Tuning a nanobody against a putative KH-domain RNA-binding protein

The target is a putative RNA-binding protein containing a KH domain, possibly a ribosomal protein, and the chain used here may be just one domain of it. The site centres on the exposed face of a helix, where hydrophobic and acidic side chains lie close together.

Target sequence: MSLTPTQRRYLRTLTHDLRPVILLGAKGATDAVAKELGNALDQHELVKIRLSGGDKDERQAQIDFLIAGTGAESIQQIGHVVVLFRRNNDDPKLALPR

Starting nanobody sequence: QVQLVETGGGLVQAGGSLRLSCAASGNLSGLAFMGWFRQAPGKQRELVAAIFRDGSIYYADSVKGRFTISRDNTKGSVYLQMNSLKPEDTAVYYCAAYITDSSGRLRAYWGRGTQVTVSS

Residues are numbered sequentially along each chain, without an antibody numbering scheme. All structures and outcomes here are predictions from computer models, and none has been checked in the laboratory.

At the start, the binder covers target Phe65 with Ala32 and Phe33 from CDR1, Phe52 from CDR2 and Leu106 from CDR3. Binder Leu47, Phe52 and Tyr58 gather around target Ala68, while binder Phe33, Phe37 and Tyr98 lie against target Asp64. Each round mutates the parent sequence, meaning the best design so far, and is judged against it.

Round 1 combines F33N in CDR1 with Y58V in CDR2 and is predicted to be severely damaging. The variant has no reliable bound structure. In the parent, binder Phe33 rests on target Asp64 and Phe65, and binder Tyr58 covers target Ile67, Ala68 and Gly71. Losing both rings probably strips away too much contact surface, though the blame cannot be divided between them.

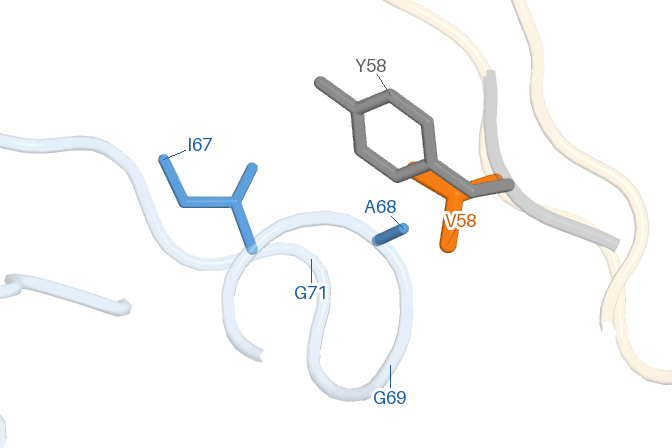
Y58V laid onto the parent's pose near target Ile67, Ala68, Gly69 and Gly71, with the old side chain gray, the new one orange and target residues blue. In every panel, a dashed line is a polar contact in that particular model; the text goes by what most predictions agree on, which may be fewer bonds.

Round 2 pairs Y58L with Y98P in CDR3 and comes out far behind in the prediction. Again the binder cannot be placed with confidence. Binder Tyr98 normally lies against target Ala61 and Asp64 and hydrogen-bonds to the latter. Proline lacks that reach and constrains the backbone, which could matter more than the leucine at 58.

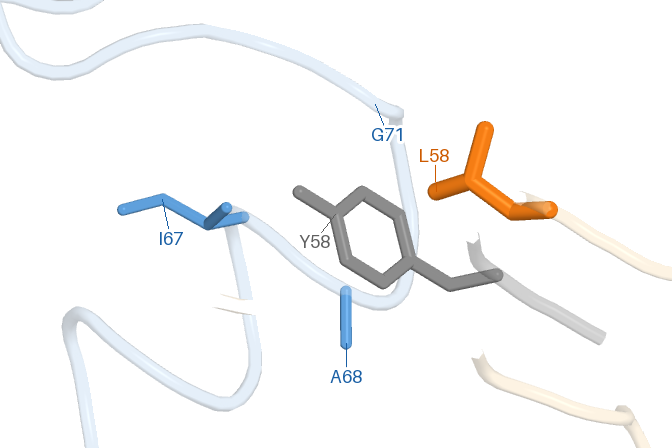
Y58L beside target Ile67, Ala68 and Gly71.

In round 3, Y98N and R105K together underperform badly in silico, leaving no dependable pose. Asparagine is much smaller than the ring it replaces over target Ala61 and Asp64. Lysine keeps the charge with which binder Arg105 forms a salt bridge to target Glu58, but charge alone does not preserve this complex.

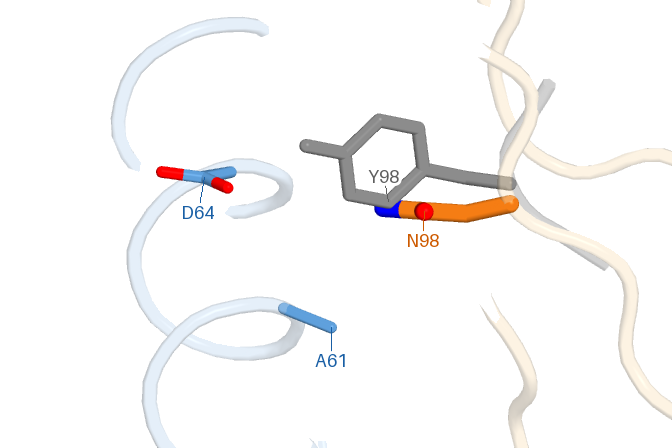
Y98N laid onto the parent's pose near target Ala61 and Asp64.

Round 4 tests Y98F alone, and it is predicted to be harmful. The ring stays on target Ala61 and Asp64, but without a hydroxyl it cannot hydrogen-bond to Asp64. Binder Phe33 also loses contact with that aspartate. In this parent, the hydroxyl seems to be a useful partner for the acid.

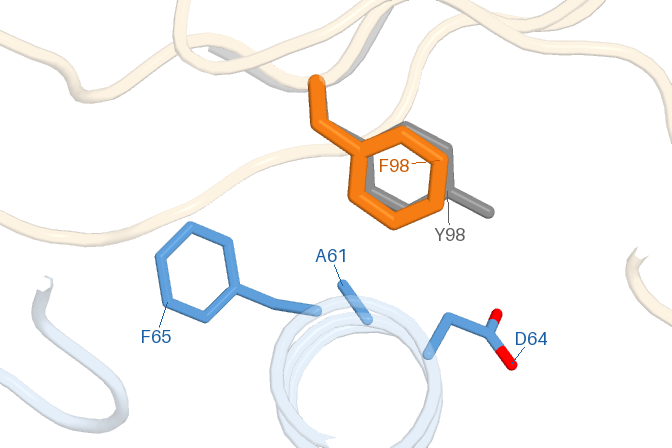
Y98F with target Ala61, Asp64 and Phe65.

T100W, the CDR3 mutation of round 5, is predicted to stabilize the complex. Binder Thr100 has no lasting contact with the target, whereas tryptophan reaches Phe65 and the neighbouring loop residues Ala29 and Thr30. Its broad indole ring probably buries surface that was unused, outweighing the loss of contact between binder Phe33 and target Asp64. T100W joins the parent sequence.

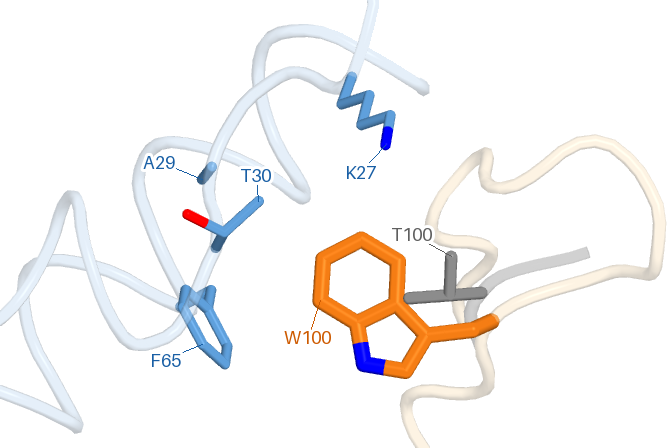
T100W with target Lys27, Ala29, Thr30 and Phe65.

Round 6 brings back Y98F alongside L106I in CDR3, and the pair comes out ahead in the prediction. Binder Phe98 again gives up the hydrogen bond but stays on target Ala61 and Asp64. Binder Ile106 keeps leucine's contacts with target Ala61 and Phe65 and adds Gln62. Elsewhere, binder Arg105 now rests on target Lys27 and hydrogen-bonds to the backbone of Ala26, while binder Asp61 bonds to the backbone of target Met1.

A better-seated CDR3 may make up for the missing hydroxyl. Isoleucine cannot take sole credit, since it is not tested alone and the parent has changed since round 4. Both mutations are carried forward.

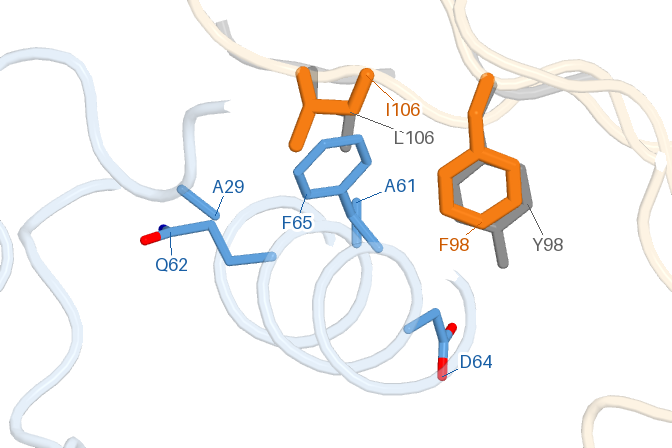
L106I and Y98F with target Ala29, Ala61, Gln62, Asp64 and Phe65.

Round 7 makes S56R and Y58Q in CDR2, a combination predicted to be advantageous. Binder Ser56 has no persistent contact, and arginine only grazes target Asp31 and Gly69. Binder Gln58 keeps tyrosine's contacts with target Ala68 and Gly71 but lets go of Ile67, which binder Leu47 picks up. These small shifts do not clearly explain the gain, but they show that position 58 can do without a ring. The parent sequence takes both mutations.

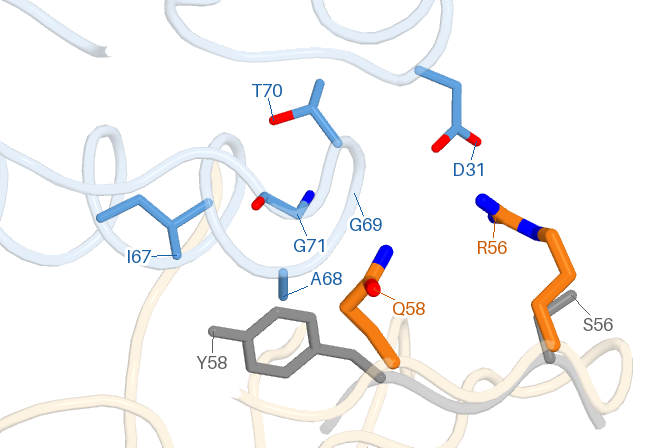
Y58Q and S56R with target Asp31, Ile67, Ala68, Gly69 and Gly71.

F98N, alone in round 8, is predicted to destabilize the complex severely. No trustworthy pose remains. Because the mutation is isolated, it shows how much this parent relies on the ring over target Ala61 and Asp64. A short polar amide apparently cannot fill that space, despite its ability to form hydrogen bonds.

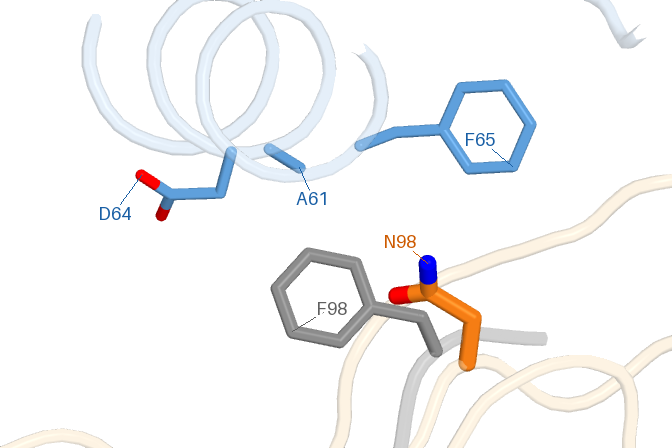
F98N laid onto the parent's pose near target Ala61, Asp64 and Phe65.

Round 9 joins A50L in CDR2 to F98K and falls far behind in the prediction. The binder adopts a different pose, in which neither new residue stays in contact with the target. Lysine might seem a natural partner for target Asp64, yet no such pairing appears. Leucine may also be too bulky where binder Ala50 just brushes target Ala68.

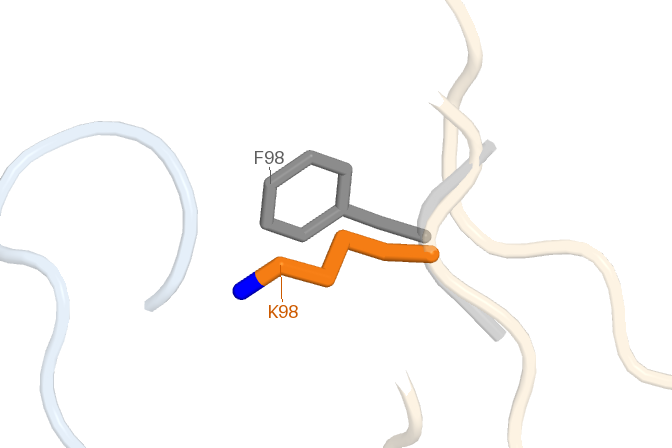
F98K with the old binder laid onto the new pose, where no target residue is near enough to be drawn.

With W100Q, round 10 is predicted to be very harmful. Glutamine only skims target Thr30, abandoning Ala29 and Phe65, and binder Arg105 loses its hold on target Ala26 and Lys27. This suggests that the tryptophan both buries surface and helps position the rest of CDR3 against the target loop.

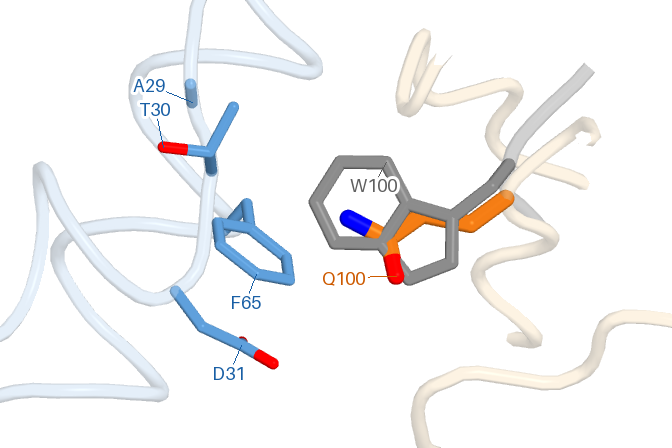
W100Q with target Ala29, Thr30, Asp31 and Phe65.

Round 11, with W100Y and R105G, strongly underperforms in silico. The smaller ring at 100 still meets target Phe65 but misses Ala29 and Thr30. Glycine gives up everything binder Arg105 supplies: hydrogen bonds to target Ala26 and Ser52, packing against Lys27 and the salt bridge to Glu58. Both mutations pull away from the same target loop, and either could contribute.

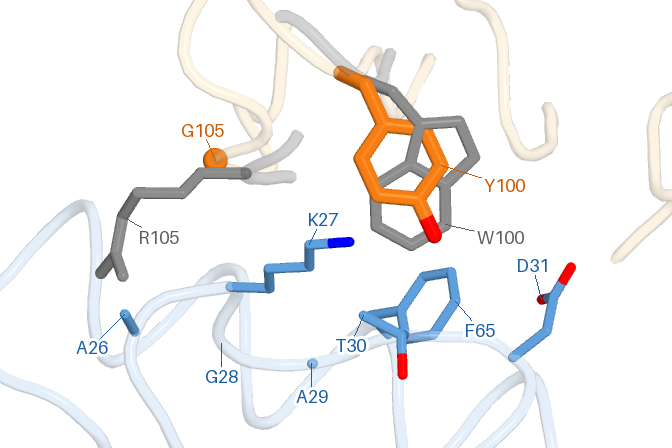
R105G and W100Y with target Ala26, Lys27, Ala29, Thr30 and Phe65.

In round 12, F33W accompanies F98N, and the variant is predicted to be damaging. Binder Asn98 leaves target Ala61 and Asp64 for Phe65, hydrogen-bonding to its backbone. Binder Trp33 keeps phenylalanine's contacts with target Phe65 and Ala68 and adds Asp64. In the framework, Phe37 shifts from target Asp64 to Ile67, Asp61 releases target Met1, and Glu46 comes near the like-charged target Glu73. The setback is smaller than with F98N alone, so the larger ring at 33 may partly replace the one lost at 98.

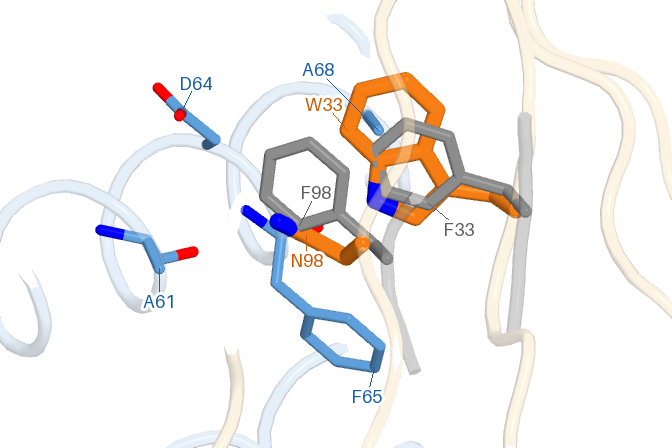
F33W and F98N with target Ala61, Asp64, Phe65 and Ala68.

Round 13 tries R105K with A108V in CDR3 and comes out behind in the prediction. Lysine makes only glancing contact with target Ala26 and Lys27, without arginine's hydrogen bonds or salt bridge. Valine presses on target Ala61, which binder Ala108 scarcely reaches. That added contact brings no net benefit, and either mutation could cause the decline.

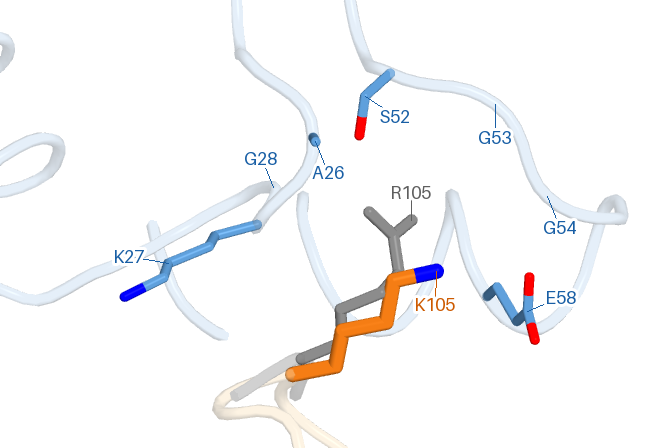
R105K with target Ala26, Lys27, Ser52 and Glu58.

R105L, in round 14, is predicted to be tolerated, performing about as well as the parent sequence, which stays in place. Leucine loses the hydrogen bonds and the salt bridge but still lies against target Lys27. Exposed polar interactions compete with water and can be worth less than they appear. Packing on Lys27, which both Gly105 and Lys105 largely lose, may be the more useful contribution.

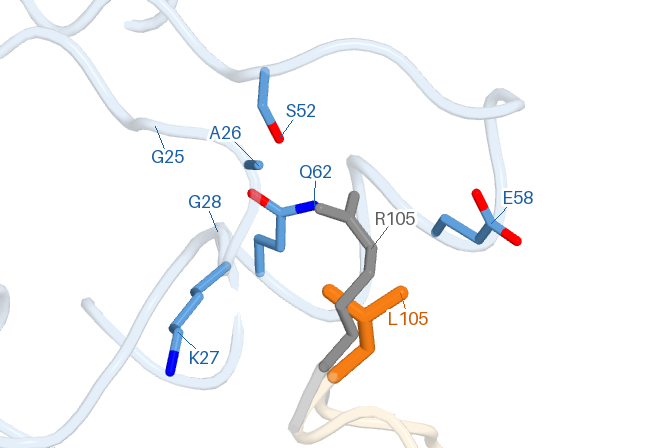
R105L with target Ala26, Lys27, Ser52, Glu58 and Gln62.

Round 15 combines A32S with Q58E and underperforms in silico. Serine loosens the contact that binder Ala32 has with target Phe65, and glutamate only brushes target Ala68, Gly69 and Gly71. Binder Arg56 gains a hydrogen bond to the backbone of target Gly69, but binder Arg105 loses its packing on Lys27 and a bond to Ser52. Added polarity and negative charge may suit these largely nonpolar spots poorly.

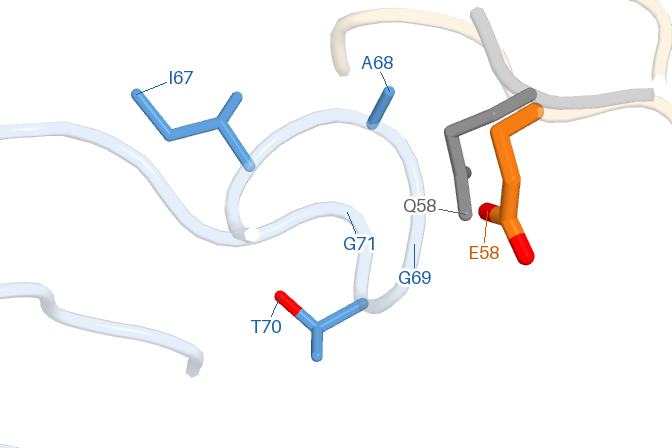
Q58E with target Ile67, Ala68, Gly69, Thr70 and Gly71.

The mutations of round 16, F52Y and A108F, are predicted to be highly damaging. The bound structure becomes too uncertain to read. In the parent, binder Phe52 lies on target Ala68 and Gly69, and binder Ala108 sits at the edge of target Ala61. A buried hydroxyl at 52 or crowding at 108 could be responsible.

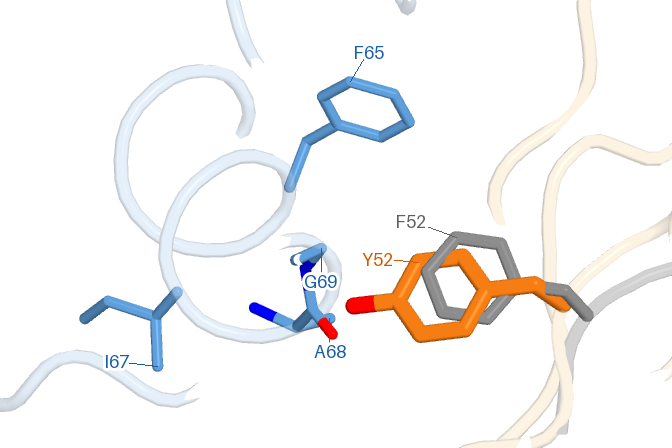
F52Y laid onto the parent's pose near target Phe65, Ile67, Ala68 and Gly69.

Round 17 pairs R105Y with A108L and is predicted to destabilize the complex greatly, again without a reliable pose. A rigid ring may fit poorly where binder Arg105 reaches target Lys27, Ser52 and Glu58. Every variant that enlarges binder Ala108 also falls behind, hinting at limited room beside target Ala61, although each carries a second mutation.

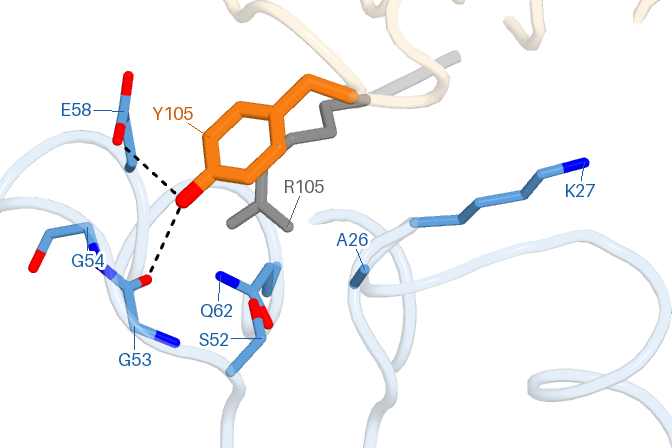
R105Y with target Ala26, Lys27, Ser52, Glu58 and Gln62.

The best design overall is the one from round 7, carrying S56R, Y58Q, Y98F, T100W and L106I. It comes out far ahead of the starting nanobody in the prediction, and its interface is modelled with confidence.

Final nanobody sequence: QVQLVETGGGLVQAGGSLRLSCAASGNLSGLAFMGWFRQAPGKQRELVAAIFRDGRIQYADSVKGRFTISRDNTKGSVYLQMNSLKPEDTAVYYCAAFIWDSSGRIRAYWGRGTQVTVSS

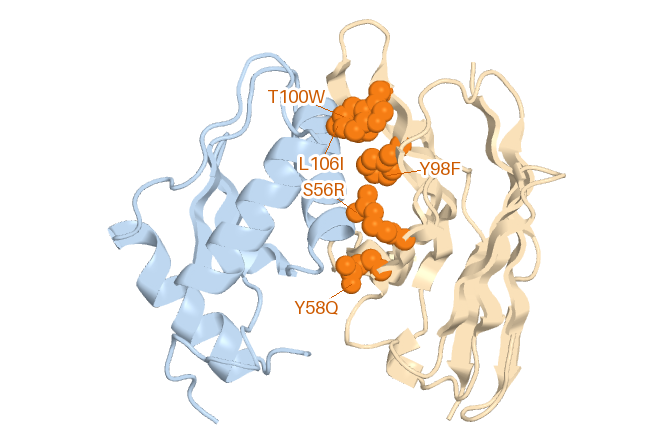
The whole final complex, with the target pale blue, the binder pale orange and the side chains that differ from the start as orange spheres.

Against this target, the predictions favor hydrophobic coverage of the helix face from Ala61 to Gly69, extended onto the nearby loop. The clearest preferences are tryptophan at binder position 100, spanning target Ala29, Thr30 and Phe65, and an aromatic ring at 98, over target Ala61 and Asp64. Binder Ala32, Phe33 and Ile106 complete the nonpolar cover around target Phe65, while Phe37, Leu47 and Phe52 continue it from Asp64 to Gly69. Neutral glutamine serves at 58, in company with Arg56. Position 105 accepts arginine or leucine, both of which lie against target Lys27, so its salt bridge appears optional.

The predictions argue most directly against trading the rings at 98 and 100 for polar amides. On weaker evidence from paired mutations, they also discourage extra bulk at 50 and 108, hydroxyls at 32 and 52, and a negative charge at 58.